The target is a sigma-70 family RNA polymerase sigma factor from Eubacteriales.

Target sequence: MTHTMLLSLISTLDQMQQTYFHGFFEEQDPLLFRYAVYLMRDHHQAEEALQNAWLQCLSNRETFFAIPENIRPAWMRSVLRNAAHDLYRQARRFVPLDDDWDAPAPDPGDTDGIVSIIRSMPEQYRQVLELKFLLEWSDEMIAQKLGLTLNATYTRISRGKKLLRERLIQEGYADETN

Starting minibinder: MKKKKKYTAYEFKILRLVAPFLSKSFLRSLIAFILSENDPSEFSPEQRKAFEAFMEAARKRLEEDDEDQ

Computed backbone of the complex, before any changes:
Amino acid sequence: MTHTMLLSLISTLDQMQQTYFHGFFEEQDPLLFRYAVYLMRDHHQAEEALQNAWLQCLSNRETFFAIPENIRPAWMRSVLRNAAHDLYRQARRFVPLDDDWDAPAPDPGDTDGIVSIIRSMPEQYRQVLELKFLLEWSDEMIAQKLGLTLNATYTRISRGKKLLRERLIQEGYADETN
Amino acid sequence: MKKKKKYTAYEFKILRLVAPFLSKSFLRSLIAFILSENDPSEFSPEQRKAFEAFMEAARKRLEEDDEDQ
């Protein structure tokens, strides 16, 4: 049944889309399967999650073909992660799992965490970062607005960026190498 | 009870600010998620300007060489 549904959805694509999708599937399916095994710890459930992810991809074909080609692998990983998460929750309802499942990786769809990090910063740093990067003021305008020397302005911006980076690392959004 | 996430111009400006610091893996997933939940052709002029600025910052981040081993 799932195989039949997949073939039916593929047949609704135009010929150029079918040709592209075939190549994309051949390239990505083995990579995604390995990722699914990593997520599920079970080859059967990994195959089920992956099948669901491909069906979701084709059900959202307009989105898939609208995104840039170099982003499509990451898109498929996100689709697969959601499908795996749904299956993982089903298993958890019957057998409690360890609490390590999703600790390190933030949900790409939840930017409220990033906004919260910025809003929780000390006001002097949040203020200069907003003026410089959100409003795109020159350093001279920022210095004049805040009653700072140019050097104090540069220092505050630098410290604010460093603090922001540190908090992003703490919350898992950034790598320590930056 | 999943809600569709519609991004405002303010949120894109925040994402532009943080894009140089984000891991490439998270940044790729974030871009894919934004495009899955939003249609850029429906953005207001303000949203579109902010989105394009974010995408430019994201491209620069993704084009950086990875760390040496």
């Amino acid at each position: 049944m799932t195989h039949t549904m997949l073939l039916s959805l593929i047949s609704t694509l135009d010929q150029m889309q079918q040709t592209y999708f075939h190549g994309f599937f051949e390239e990505q399916d083995p990579l995604l399967f390995r990722y699914a095994v990593y997520l599920m710890r079970d080859h059967h459930q990994a195959e089920e999650a992956l099948q669901n992810a491909w069906l979701q991809c084709l059900s959202n074909r307009e989105t898939f073909f609208a995104i840039p080609e170099n982003i499509r692998p990451a898109w498929m990983r996100s689709v697969l992660r959601n499908a795996a998460h749904d299956l993982y929750r089903q298993a958890r309802r019957f057998v409690p799992l360890d609490d390590d499942w999703d600790a390190p990786a933030p949900d790409p769809g939840d930017t409220d965490g990033i906004v919260s990090i910025i809003r929780s910063m000390p006001e002097q740093y949040r203020q200069v970062l907003e003026l410089k990067f959100l409003l795109e003021w020159s350093d001279e305008m920022i210095a004049q607005k805040l009653g700072l020397t140019l050097n104090a302005t540069y220092t505050r911006i630098s410290r604010g960026k460093k603090l922001l980076r540190e908090r992003l690392i703490q919350e898992g959004y950034a790598d320590e190498t930056n | 009870m999943k809600k569709k996430k519609k991004y405002t111009a303010y949120e894109f400006k925040i994402l532009r600010l943080v894009a140089p610091f984000l891991s490439k893996s998270f940044l790729r997933s974030l871009i894919a998620f934004i495009l899955s939940e939003n249609d850029p052709s429906e953005f207001s002029p303000e949203q579109r300007k902010a989105f394009e600025a974010f995408m430019e910052a994201a491209r620069k981040r993704l084009e950086e060489d990875d760390e040496d081993q």

All structures, and all judgments of whether binding rises, falls or holds, are computed rather than measured.

Problem: What would you expect from F26L/R61V, taking the starting binder as the reference?

Solution: Expect weaker binding. In the binder's second helix, F26 rests against target P108, I114 and Y173, whereas the smaller leucine reaches only P106 and Y173 in a shifted pose. In the third helix, R61V gives up a marginal contact with target N178.

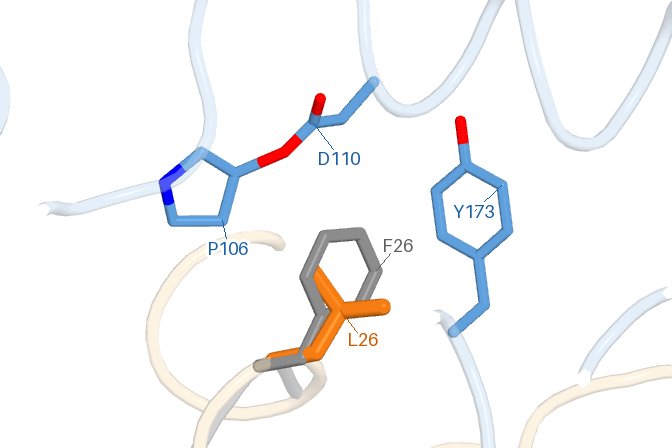
F26L near target P106, D110 and Y173, overlaid on the new pose, with the old side chain gray, the new one orange and target residues blue. Dashes in these pictures mark polar contacts in a single prediction; only those that persist from model to model count as bonds in the text.

Problem: How would binding shift if the binder took on Y7F/V18I?

Solution: It is predicted to weaken. Loop position 7 still touches target T111, and position 18, in the first helix, still meets target I114, L164 and L168. However, the pose shifts and binder L15 leaves T111, perhaps because isoleucine crowds a snug site.

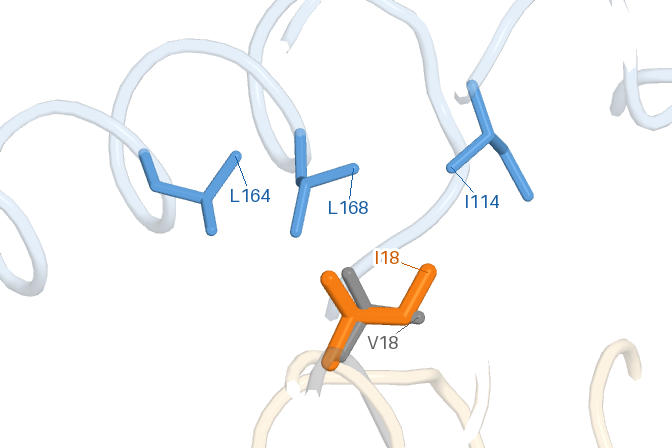
V18I beside target I114, L164 and L168, overlaid on the new pose.

Problem: Does I14V/S29K make this a weaker binder?

Solution: No, the prediction is a stronger one, and it becomes the reference. In the first helix, the shorter V14 keeps target V115 and I118 but loses L134. In the second, K29 lies against target P108, as serine did. These contacts do not explain the gain.

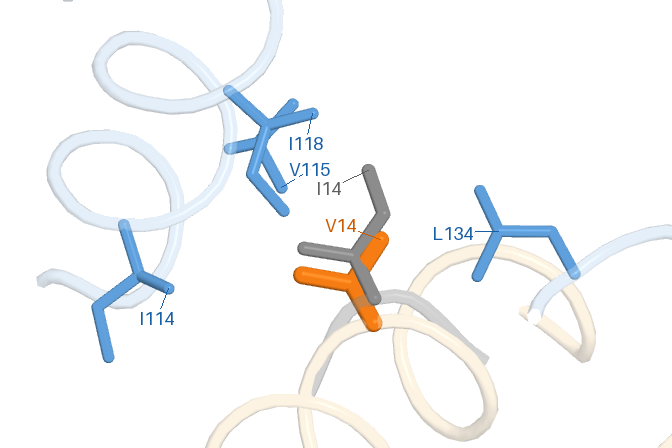
I14V among target I114, V115, I118 and L134.

Problem: Would F21Q/F26Y strengthen the binder's grip?

Solution: No, the modelled grip weakens. F21, in the first helix, lies against target K161, R165 and L168, and glutamine loses K161. Y26 gains target P106 but loses I114. Both mutations add polarity where nonpolar packing may matter.

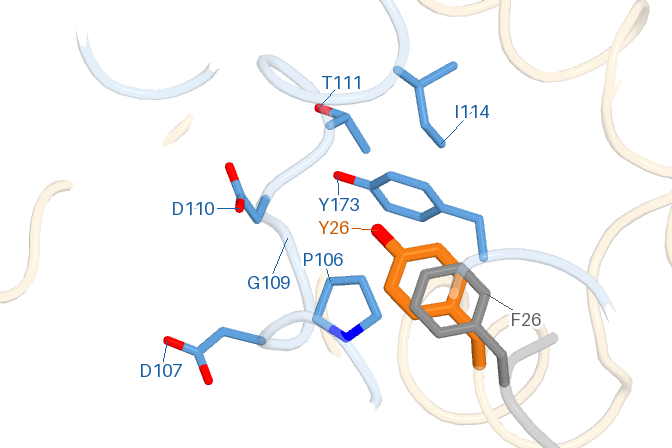
F26Y near target P106, I114 and Y173.

Problem: What would you expect from Y7F/Y10A?

Solution: Expect much weaker binding. F7 stays on target T111, but alanine in the first helix cannot replace the Y10 ring against target V115 and L134. Uncovering that hydrophobic patch is a likely cost.

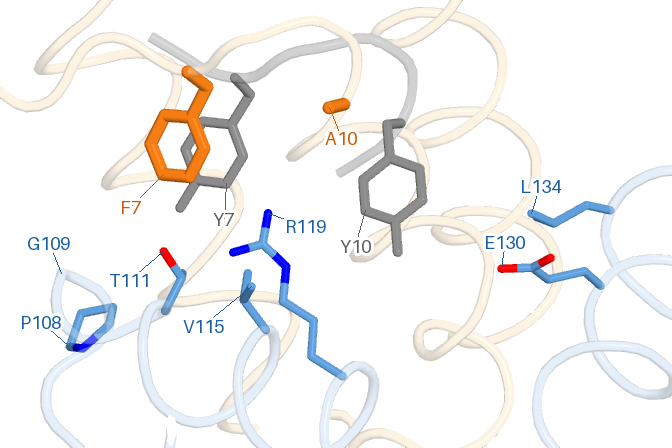
Y10A and Y7F near target T111, V115 and L134.

Problem: How would binding shift with Y10E/L30W?

Solution: It is predicted to weaken sharply. Glutamate also loses the hydrophobic contacts of Y10. In the second helix, L30 only grazes target P108 and T111, while tryptophan hydrogen-bonds to the P108 backbone and extends to D110, I114 and Y173. Yet binder V14, V18 and F26 each lose a partner, so the bulky ring may disturb its neighbours.

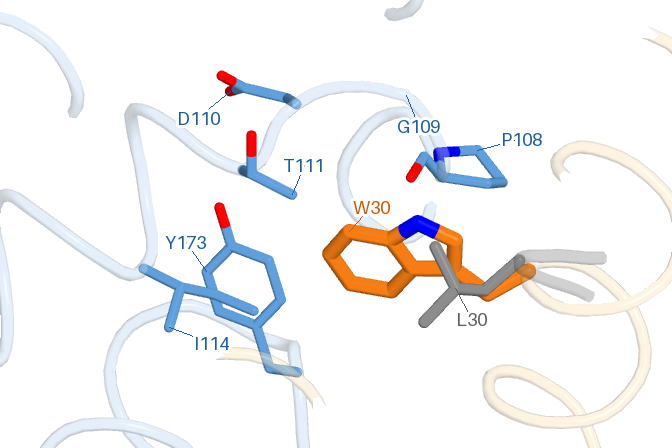
L30W among target P108, D110, T111, I114 and Y173.

Problem: Does V14A/L17R make this a weaker binder?

Solution: Yes, far weaker by prediction, with no reliable placement on the target. Alanine trims the side chain that meets target V115 and I118. Arginine puts a charge where first-helix L17 meets target F133 and L164. Either could undermine this hydrophobic core.

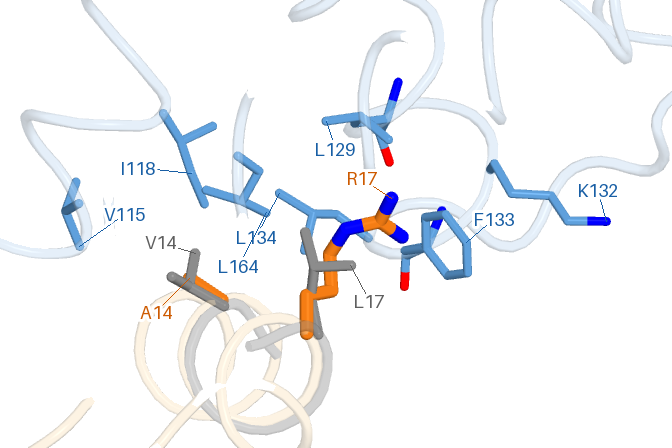
L17R and V14A laid onto the earlier pose, near target V115, I118, F133 and L164.

Problem: Would L17Y/F33Q strengthen the grip?

Solution: No, the computed grip is much weaker. Y17 keeps target F133 and L164 and adds L129, but binder V18 loses L164, suggesting that the ring fits poorly. In the second helix, F33Q trades target G109 for P108.

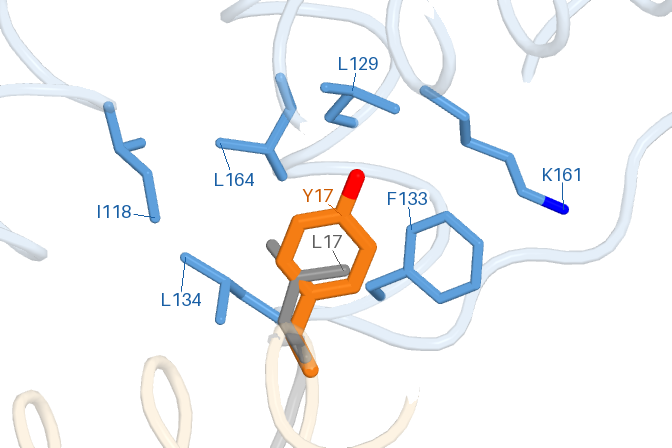
L17Y near target L129, F133 and L164, overlaid on the new pose.

Problem: What would you expect from S23I/L30Y?

Solution: Expect weaker binding. Loop residue I23 preserves serine's backbone hydrogen bond with target Y173 and adds contact with Y173, A174 and D175. Y30 settles on target P108, but the pose shifts, binder F26 loses P108 and I114, and V18 loses L164. A ring at 30 may again be intruding.

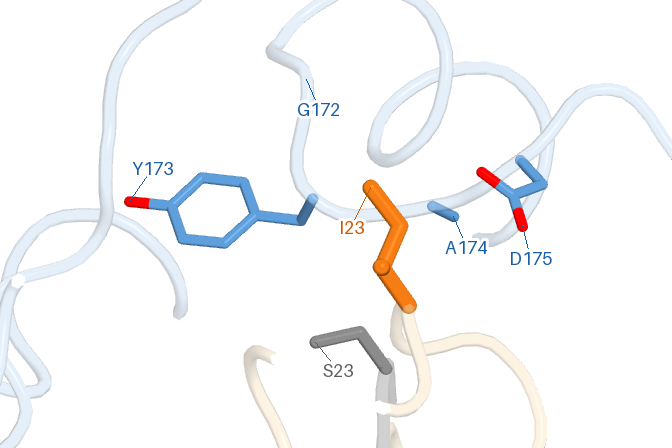
S23I beside target G172, Y173, A174 and D175.

Problem: How would binding shift with V14W/L22F?

Solution: It is predicted to fall steeply, and no dependable complex emerges. Tryptophan is probably too large for valine's place against target V115 and I118. Phenylalanine also adds bulk where loop residue L22 meets target Y173, so the cause remains uncertain.

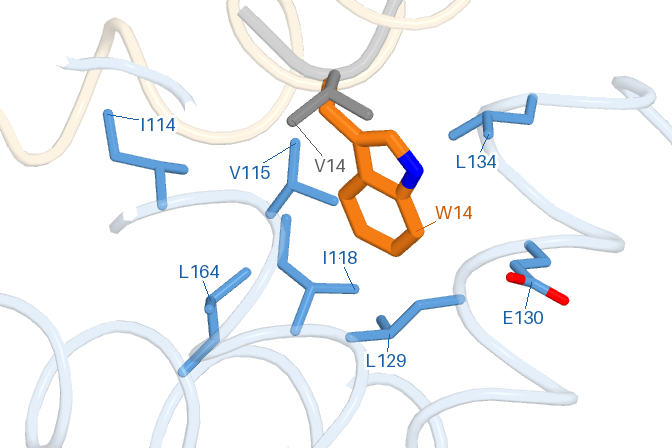
V14W near target V115, I118 and L134.

Problem: Does K13P/L30Q make this a weaker binder?

Solution: Yes, it is predicted to be much weaker. K13 leans on target L134, which proline hardly reaches, and proline may distort the first helix. Q30 gains a hydrogen bond to the target G109 backbone, but binder Y7, V14 and V18 lose T111, I118 and L164, respectively.

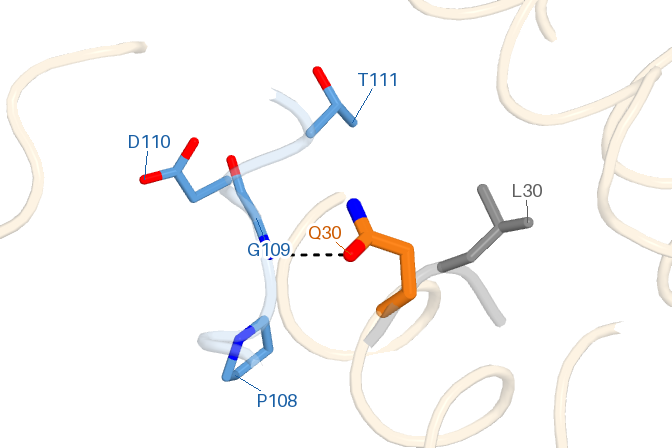
L30Q near target P108, G109 and T111.

Problem: Would S23K/F33I strengthen the grip?

Solution: No, predicted binding stays roughly where it was, and the reference stands. K23 keeps the backbone bond to target Y173, adds a hydrogen bond to the G172 backbone and lies along Y173, A174 and D175. I33 touches target P108 as well as G109. Binder V14 loses target I118, possibly offsetting these additions.

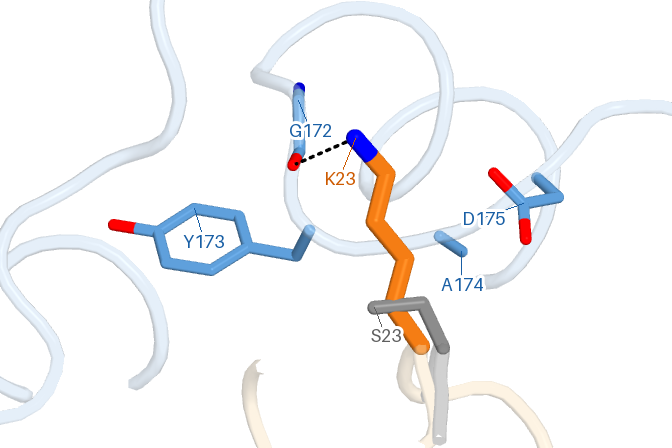
S23K beside target G172, Y173, A174 and D175.

Problem: What would you expect from F26Y/K29V?

Solution: Expect weaker binding. V29 maintains lysine's contact with target P108, while Y26 keeps P108 and Y173 but again loses I114. That repeated loss suggests the hydroxyl hinders the ring's approach to this nonpolar residue.

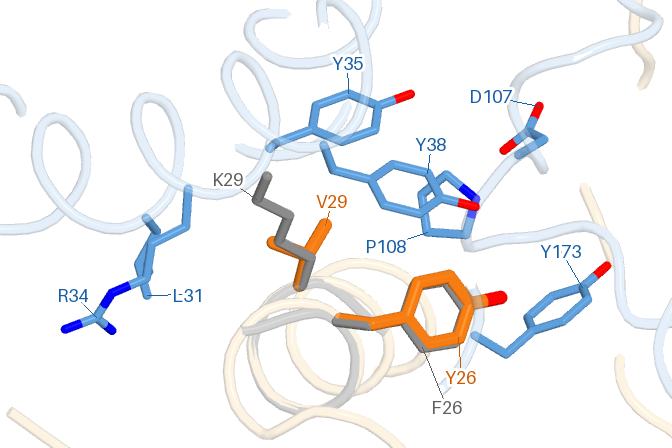
F26Y and K29V near target P108 and Y173, overlaid on the new pose.

Problem: How would binding shift with E11R/L22Y?

Solution: It is predicted to weaken greatly, leaving no trustworthy pose. First-helix E11 sits near the like-charged target D112, so arginine looks attractive there. But tyrosine replaces L22 against target Y173, and both trials with a ring at 22 lose a reliable pose. That hints at limited room, although neither isolates it.

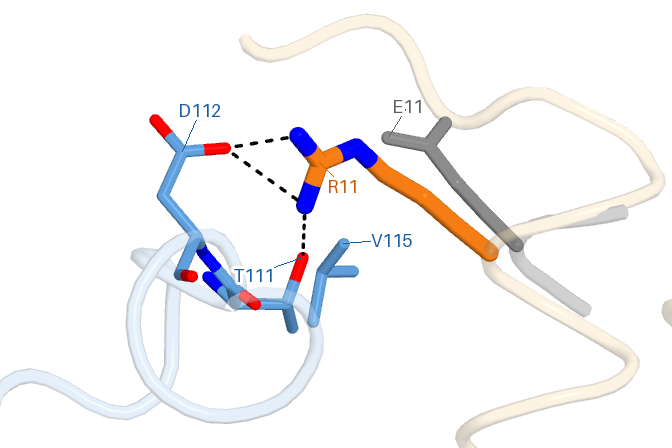
E11R near target T111, D112 and V115.

Problem: Does K5L/F26V make this a weaker binder?

Solution: Yes, the prediction is far weaker. Leucine removes the salt bridge from loop residue K5 to target D112. Valine at 26 keeps only target Y173, giving up P108 and I114. A new hydrogen bond from binder Y7 to target T111 apparently cannot compensate.

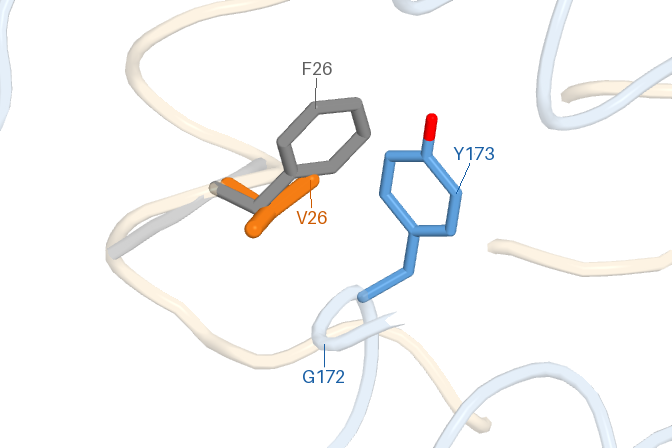
F26V beside target G172 and Y173, overlaid on the new pose.

Problem: Would Y7W/F21E strengthen the grip?

Solution: No, the modelled grip weakens greatly, and the pose shifts. W7 still touches target T111. E21 forms a salt bridge with target R165 but abandons phenylalanine's packing against K161, R165 and L168. Covering their nonpolar portions may matter more than pairing a charge.

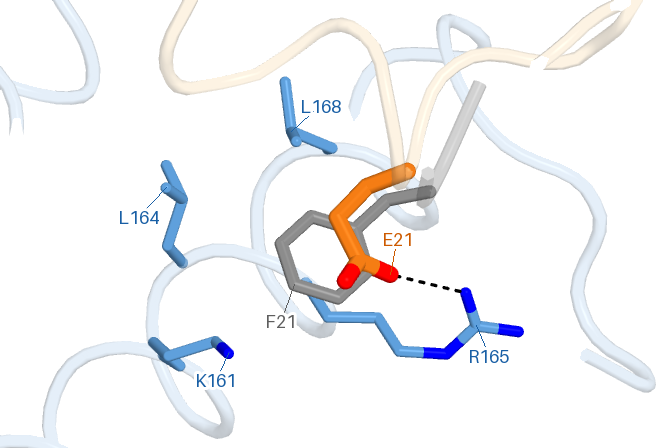
F21E near target K161, L164, R165 and L168.

Problem: What would you expect from F21W/S23K?

Solution: Expect stronger binding, making this the new reference. W21 keeps target K161, R165 and L168 and adds L164, while K23 repeats its contacts from G172 to D175. Binder K13 gains a hydrogen bond to the target L134 backbone, though V14 loses V115. Since S23K brought no predicted gain alongside F33I, the broader ring is a plausible but unproven cause.

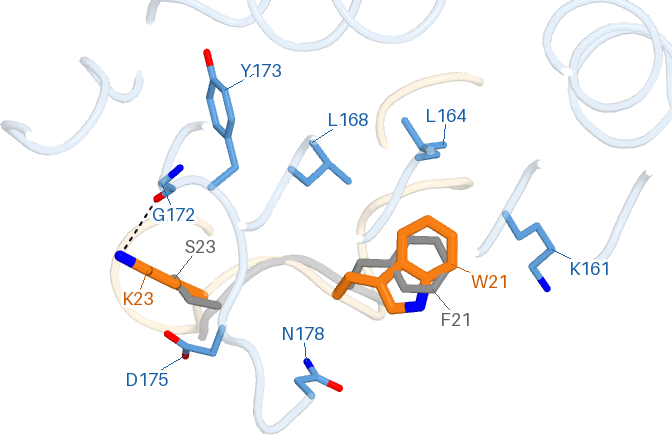
F21W and S23K near target K161, L164, L168, G172, Y173 and D175.

Problem: How would binding shift with K3P/K5R?

Solution: It is predicted to strengthen, and both mutations are kept. Loop position 3 has no lasting target contact before or after, and R5 preserves the salt bridge to target D112. Binder Y7 gains a hydrogen bond to target T111, and F26 reaches P106. Proline may stiffen the loop, or arginine may anchor it better.

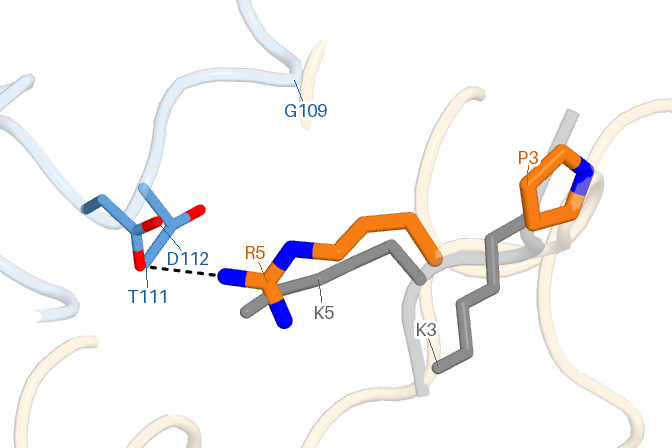
K5R and K3P near target G109, T111 and D112.

The best design carries K3P/K5R/I14V/F21W/S23K/S29K and is predicted to bind far better than the starting binder.

Final sequence: MKPKRKYTAYEFKVLRLVAPWLKKSFLRKLIAFILSENDPSEFSPEQRKAFEAFMEAARKRLEEDDEDQ

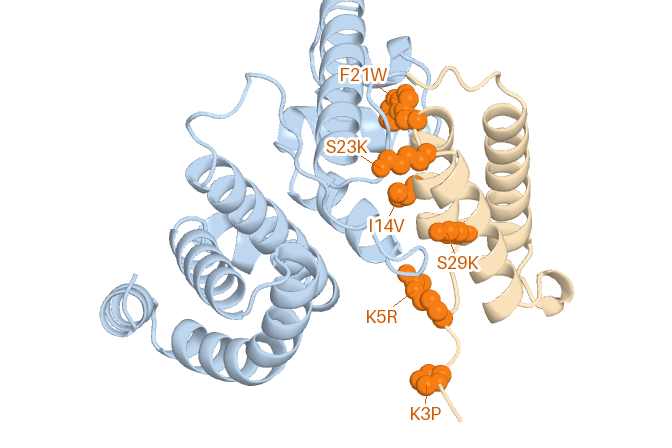
The final complex, with the target pale blue, the binder pale orange and side chains that differ from the start as orange spheres.

Because the mutations came in pairs, preferences at single positions are inferences. The predictions favor a hydrophobic first helix, with binder Y10 on target V115 and L134, and compact V14, L17 and V18 against target I114, I118, F133, L164 and L168. They favor a large aromatic at binder 21, covering target K161, L164, R165 and L168, followed by leucine at 22 and phenylalanine at 26 around target Y173.

At the edges, the favored design has a positive side chain at binder 5 for target D112, a salt bridge from binder R16 to target E136, and hydrogen bonds from binder Y7 to target T111 and binder K23 to the G172 and Y173 backbone.

The predictions discourage removing the ring at binder 10, polar replacements at 17, 21 or 26, smaller side chains at 26, bulky rings at 14, 22 or 30, and proline within the first helix. Extra polar contacts do not appear to repay lost hydrophobic packing.